Antibody loops against ribosomal protein L22

Our target is the bacterial 50S ribosomal protein L22.

Target sequence: MMSSKVMPRSKGLNLRCKPQMINRAAHRVRGMAVSDAILRLTSQNDKASRLLLKLLNEAIANAEHNLELPSASLFVSCINVGKGVAMKRFRPVMRGMAHKYKKRTTNVEIILGTGEANG

Starting antibody Fv, numbered sequentially along each chain: VH: EVQLVESGGGLVQPGGSLRLSCAASGFNLLLHTTHWVRQAPGKGLEWVAGIWEAVDRTYYADSVKGRFTISADTSKNTAYLQMNSLRAEDTAVYYCARGLLKYSGGLAYWGQGTLVTVSS VL: DIQMTQSPSSLSASVGDRVTITCRASQFLRYSPVAWYQQKPGKAPKLLIYGTSKLQSGVPSRFSGSGSGTDFTLTISSLQPEDFATYYCQQSRRSLYTFGQGTKVEIK

Backbone model:
């Protein structure tokens, strides 16, 4: 198994989706072959799955283009989910007053592994 | 059952344009790449163009860059090849072919081909 | 562009013979992204081998592939009458595809 330093990956910074929702979708695909993971994420119709699907496709494309790795050998090795920058927002509550709240964002990194592609 | 059907071939004069279509059934375009491969009469196979719609990437052989454009409409499960500035050497049977990620560039599915003839 | 050069351009063989077709890439193919196809007159190509050595579903086990780097082979262990065809190798490095020029297999 390649070290994480040389493994194909993609990153999404400050995604507008709660970390909990991304983590739930990520749990469903960790460890899967990329073709199976794409099928799983495509069958879901929620924002988290669409965001992960985009990142997964980017990671696969990076593997093929940058590392020349065969797509048939790729699997989801790791999905790192972390808090992104919180965006300050205001919402009206009464009589011209506004309530300050934070809109959370999420940083996601998908790291692919390769198996015995030439087996 | 997986099927690919090409259409749009015909006779066209040099410098003209033609658009080929490839309608697919039994596929999910998000899992597949679509390619055009041509074969001049009595000659071998020549890859022309490919598209991976899920990542908005298109690829072209040097012989057609700037003249041909590959595209896809996922809602119709159909790919297209727009051919401009056609030349006599573009005369060929044009095949639509599809690859799956699990075959690592192997083109597992092919249509029957559509003939394009470029002559005066 | 990577060139794929097949050898021989044509061959004649008898039913039951072992047939070997070679394909040489002009550049090293690190992960062996080579496929082999069979084409009969008037028909679309049919995928036989992908990933250099993996047999496509429905293809008889008499077909096999091997190789690495720049040198790749397709082998038919016992030629059958239905194996009359032209055979092509193909590489797909970095999503740019190149076919060999083809090898025509004829029966004696």
């Amino acid at each position: 198994m390649m070290s994480s330093k040389v493994m194909p990956r993609s990153k999404g910074l400050n995604l507008r989706c709660k970390p909990q929702m991304i983590n739930r979708a990520a749990h469903r695909v960790r460890g899967m072959a990329v073709s199976d993971a794409i099928l799983r994420l495509t069958s879901q119709n929620d924002k988290a799955s669409r965001l992960l699907l985009k990142l997964l496709n980017e990671a696969i494309a990076n593997a093929e283009h940058n590392l020349e790795l065969p797509s048939a050998s790729l699997f989801v090795s790791c999905i790192n989910v972390g808090k992104g920058v919180a965006m300050k927002r205001f919402r009206p509550v009464m009589r011209g007053m506004a309530h300050k709240y934070k809109k959370r964002t999420t940083n996601v990194e998908i790291i692919l592994g390769t198996g015995e592609a030439n087996g | 059952e997986v099927q690919l059907v090409e259409s749009g071939g015909g006779l066209v004069q040099p410098g003209g344009s033609l658009r080929l279509s490839c309608a697919a059934s039994g596929f999910n375009l998000l899992l597949h790449t679509t390619h055009w491969v041509r074969q001049a009469p009595g000659k071998g196979l020549e890859w022309v163009a490919g598209i991976w719609e899920a990542v908005d990437r298109t690829y072209y052989a040097d012989s057609v860059k700037g003249r041909f454009t590959i595209s896809a409409d996922t809602s119709k499960n159909t790919a297209y090849l727009q051919m401009n500035s056609l030349r006599a050497e573009d005369t060929a049977v044009y095949y639509c072919a599809r690859g799956l990620l699990k075959y690592s560039g192997g083109l597992a599915y092919w249509g029957q081909g559509t003939l394009v003839t470029v002559s005066s | 562009d990577i060139q794929m050069t097949q050898s021989p351009s044509s061959l004649s063989a008898s039913v039951g013979d072992r047939v070997t077709i070679t394909c040489r890439a002009s550049q090293f193919l690190r992960y062996s992204p080579v496929a082999w196809y069979q084409q009969k007159p008037g028909k679309a190509p049919k995928l036989l081998i992908y990933g250099t050595s993996k047999l496509q579903s429905g293809v008889p086990s008499r077909f096999s592939g091997s190789g690495s780097g720049t040198d790749f082979t397709l082998t038919i262990s016992s030629l059958q009458p239905e194996d009359f065809a032209t055979y092509y190798c193909q590489q797909s490095r970095r999503s740019l595809y190149t076919f060999g020029q083809g090898t025509k297999v004829e029966i004696k």

Every structure and outcome here is a computer prediction, and no binding has been measured.

Trial 1 makes VH L30K+L31Y and VL Y31F+K54G, and computed binding drops sharply. The model cannot place this variant reliably, so we can only reason from the old contacts. VH L31 rests against target I38, and VL Y31 against target E68, L69 and P70. A bulkier ring or a missing hydroxyl might disturb these patches.

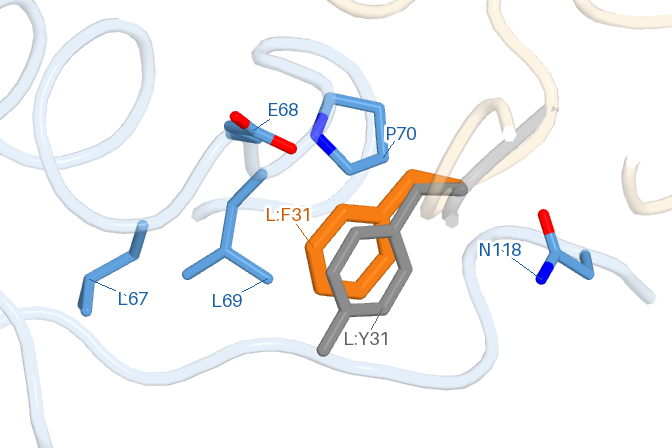
VL Y31F overlaid on the baseline pose near target E68, L69 and P70, with the old side chain gray, the new orange and the target blue. These views use one predicted model apiece and draw its polar contacts as dashes; the text follows the consensus of the predictions, so the two can differ.

Trial 2, VH L30Q+V55L+L101I with VL S95A, gives a large predicted loss. Its placement is again uncertain. In the baseline, VH V55 lies against target N57 and E58, while VH L101 meets target I60 and hydrogen-bonds through its backbone to S71. Both replacements stay hydrophobic, so shape could matter, though the other changes may be responsible.

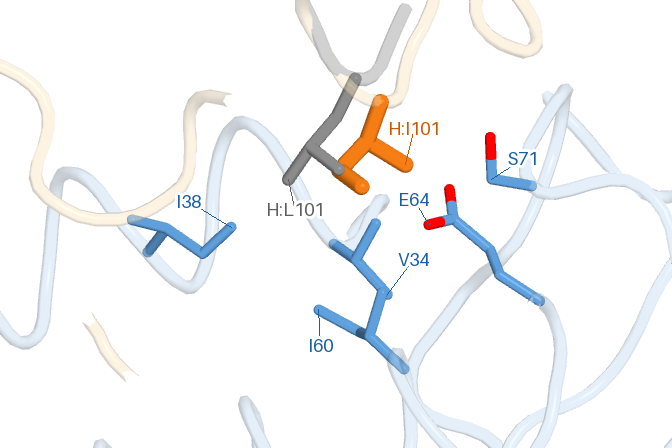
VH L101I with target I38, I60, E64 and S71.

Trial 3 tries VH L30Y+S104N, which is expected to reduce affinity greatly. VH L30 only grazes target N57, as VH S104 does target P70 and A72. Longer side chains could reach further, but no dependable complex emerges, and the contacts don't explain why.

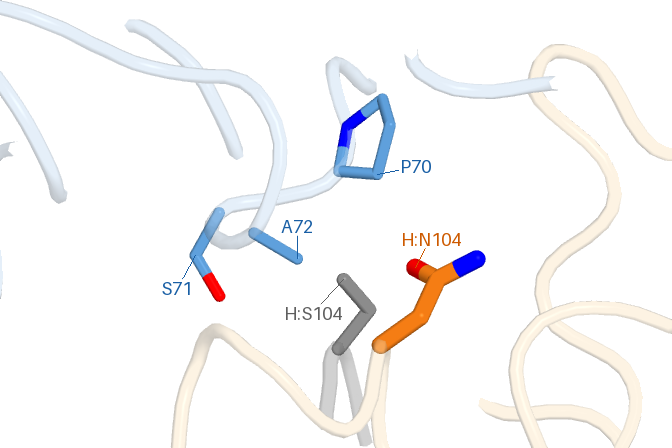
VH S104N overlaid on the baseline pose beside target P70, S71 and A72.

Trial 4 combines VH N28I+L30V+L101I with VL R93Q, and is expected to hurt badly. Glutamine cannot keep the salt bridge from VL R93 to target E68. But with four changes and no trustworthy pose, we cannot blame that, or the returning VH L101I.

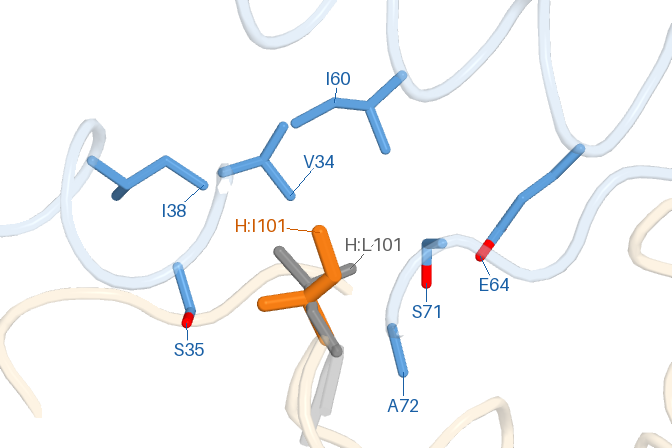
VH L101I with target V34, I38, I60 and S71.

With trial 5, VH L30P and VL Y31T, computed binding falls steeply. Proline constrains the first VH loop, and threonine is probably too short to cover target E68, L69 and P70 as tyrosine does. Either might explain why the antibody finds no clear position.

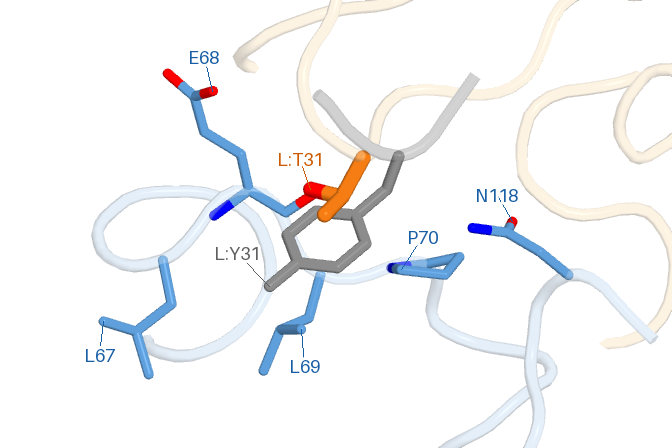
VL Y31T overlaid on the baseline pose near target E68, L69 and P70.

Trial 6 brings VH A54E and VL R30F+R93Y+S95F, for a heavy predicted loss. A charged side chain replaces the small alanine against target N57, and three aromatic rings enter VL, one removing a salt bridge to target E68. Crowding is plausible, but the pose is too uncertain to tell.

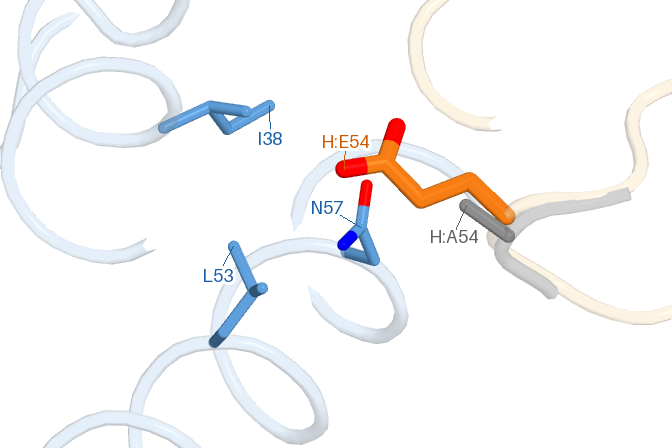
VH A54E overlaid on the baseline pose near target I38, L53 and N57.

Trial 7, VH L30Y+G99R+S104N+G105Y, is expected to enhance affinity greatly and becomes the baseline. Neither glycine had a steady contact. Now VH R99 forms a salt bridge with target E64 and a hydrogen bond to S71, while VH Y105 lies against target E64 and P70 and bonds to the L69 backbone. VH N104 settles against target P70 and A72, bonding to the backbone of S71 and A72. VH Y30 reaches target L53 and N57, with its own backbone bonding to N57.

Remember that VH L30Y+S104N alone fares poorly. Adding the two glycine replacements reverses that, perhaps by anchoring the third VH loop, though we cannot separate their contributions.

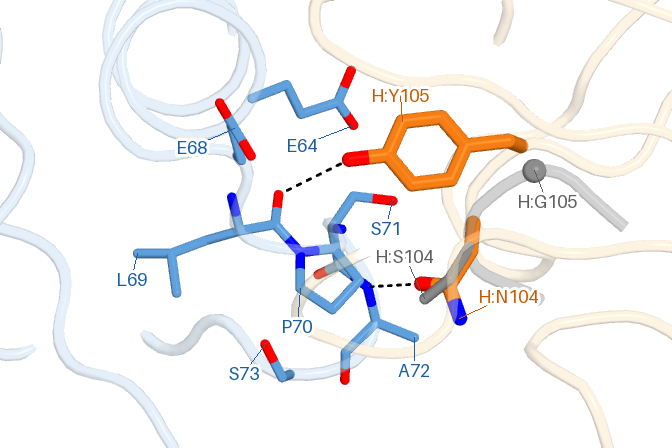
VH S104N+G105Y with target E64, L69, P70, S71 and A72.

Trial 8 makes VH R57P+L101F and VL Y31L+R93I, and computed binding goes far down. No reliable complex results. In the baseline, VH R57 pairs with target E58, touches A61 and hydrogen-bonds to N62. Proline can supply neither polar link, and the VL changes remove a ring and a charge beside target E68, so there are several suspects.

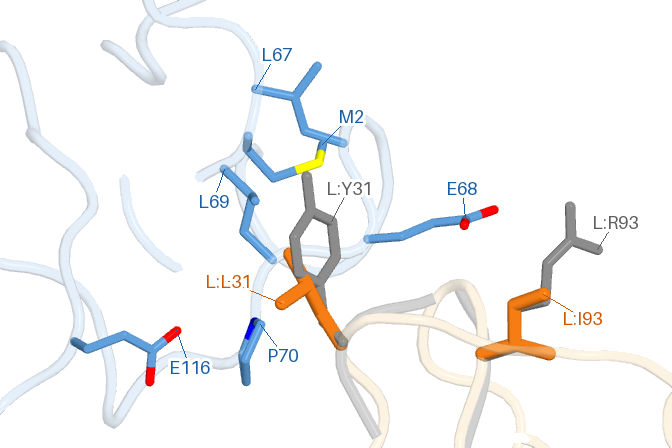
VL Y31L+R93I with target E68, L69 and P70.

Trial 9, VH R57P with VL R94T, is also expected to hurt severely. VL R94 makes a salt bridge to target E68 and a hydrogen bond to the H65 backbone. Losing two arginines that each face a glutamate may be why the model cannot settle on a pose.

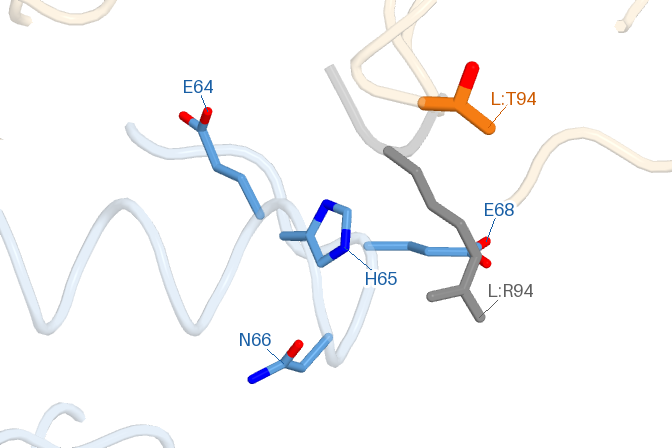
VL R94T overlaid on the baseline pose near target E64, H65 and E68.

For trial 10, VH N28T+N104M, the predicted loss is large. VH position 28 gives up a faint contact with target T42. Methionine at VH 104 still meets target P70 and A72, but lacks the amide that bonds to the S71 and A72 backbone. VH Y30 also loses hold of target N57. This suggests that packing alone is insufficient at 104, although the change is not isolated.

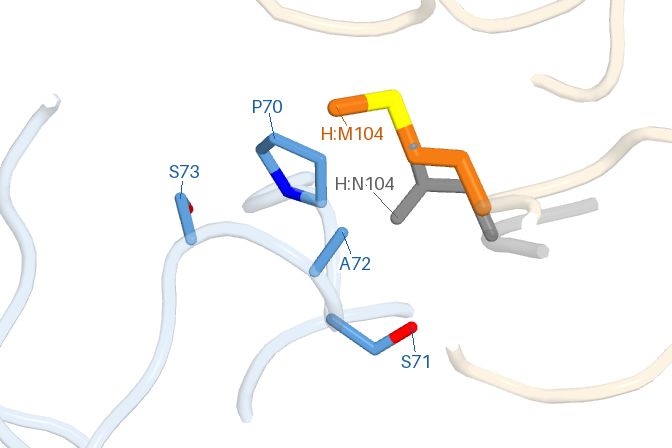
VH N104M with target P70, S71 and A72.

Trial 11 pairs VH L101Q with VL R94H and is expected to reduce affinity substantially. The pose is unresolved. VH L101 bonds to target S71 through its backbone, which glutamine could do too. Histidine, shorter and mostly neutral, seems a poor substitute for arginine opposite target E68.

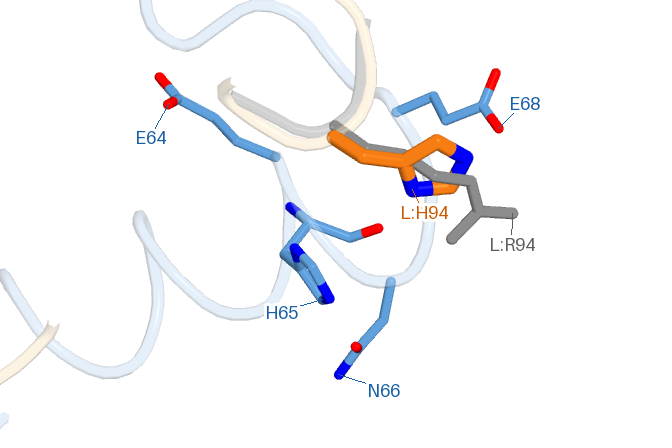
VL R94H overlaid on the baseline pose near target H65 and E68.

In trial 12, VH Y30H+L31R, computed binding plunges. VH Y30 covers target L53 and N57, and VH L31 sits on target I38 and L39. A smaller ring and a charge probably suit this largely hydrophobic patch poorly, though we have no firm pose to check.

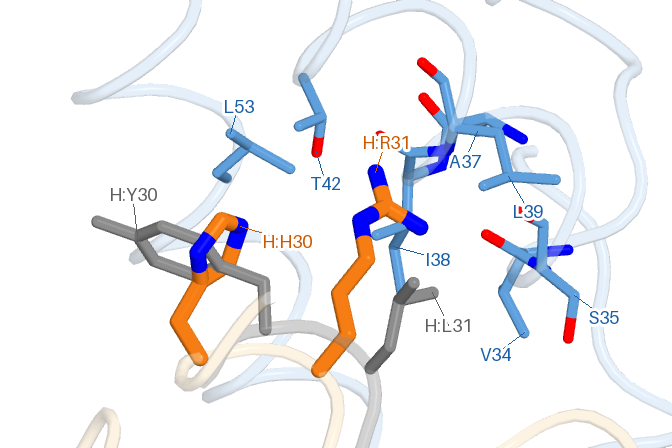
VH Y30H+L31R overlaid on the baseline pose near target I38, L39 and L53.

Trial 13, VH V55I with VL R93I, is expected to help and becomes the baseline. VH I55 keeps valine's contacts with target N57 and E58, and its extra carbon may fill the space better. VL I93 still touches target E68 without the salt bridge, so that charge appears dispensable here. VH A54 loses contact with target N57, and VL R94 its bond to the target H65 backbone. These contacts don't readily explain the gain, and neither change can claim it alone.

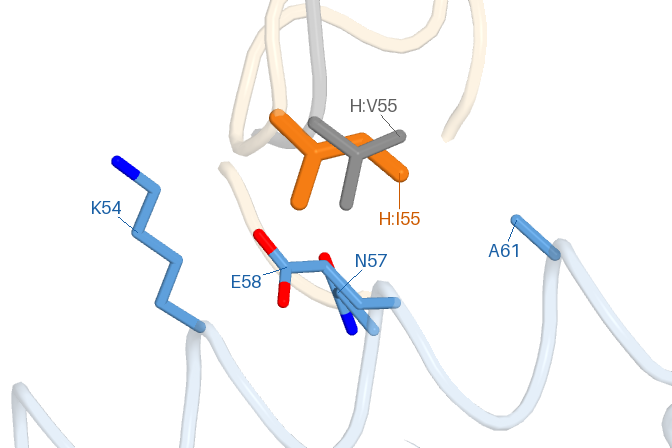
VH V55I with target K54, N57, E58 and A61.

Trial 14 makes VH W52F and VL S95G, a large predicted loss. Tryptophan spans target N57, I60, A61 and E64 and hydrogen-bonds to N57. Phenylalanine, smaller and without a ring nitrogen, keeps only the packing against N57 and A61. VH A54 regains target N57, but VH Y30 loses it, and VH N104 slips off target P70. VL S95 only brushes target H65, so the tryptophan is the likelier cause.

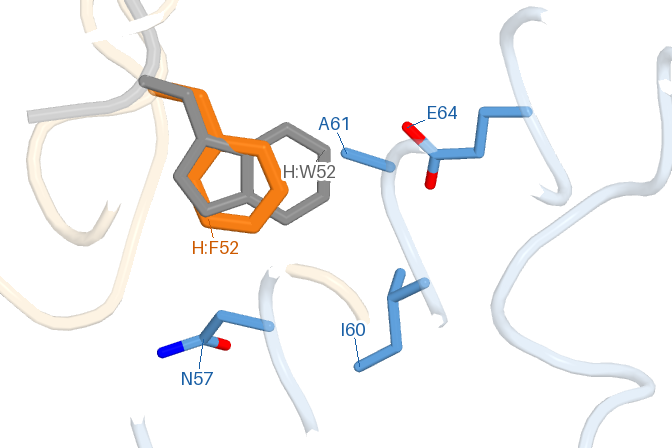
VH W52F with target N57, I60, A61 and E64.

The best design is therefore that of trial 13, carrying VH L30Y+V55I+G99R+S104N+G105Y and VL R93I. It has a confidently modelled interface and far better predicted binding than the start.

Final sequence: VH: EVQLVESGGGLVQPGGSLRLSCAASGFNLYLHTTHWVRQAPGKGLEWVAGIWEAIDRTYYADSVKGRFTISADTSKNTAYLQMNSLRAEDTAVYYCARRLLKYNYGLAYWGQGTLVTVSS VL: DIQMTQSPSSLSASVGDRVTITCRASQFLRYSPVAWYQQKPGKAPKLLIYGTSKLQSGVPSRFSGSGSGTDFTLTISSLQPEDFATYYCQQSIRSLYTFGQGTKVEIK

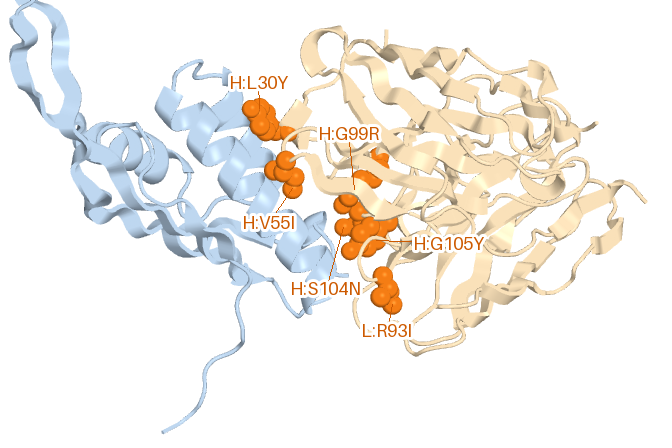
The final complex, with the target pale blue, the antibody pale orange and side chains that differ from the start as orange spheres.

So what does this target want? On its helices, the predictions favor hydrophobic cover: leucine at VH 31 on target I38 and L39, tyrosine at VH 30 on L53 and N57, and isoleucine at VH 55 on N57 and E58. Tryptophan at VH 52 offers both breadth and a hydrogen bond, and arginine at VH 57 reaches target N62.

Around the target's loop, they favor arginines at VH 99 and VL 94 for target E64 and E68, and tyrosines at VH 105 and VL 31 against P70. Asparagine at VH 104 bonds to the target backbone, while the backbone of VH L101 holds target S71.

They disfavor designs that shrink these aromatics, replace the arginines at VH 57 or VL 94, put charge at VH 31 or remove the amide at VH 104. Since every change comes with others, these are leanings about combinations, and single positions remain less certain.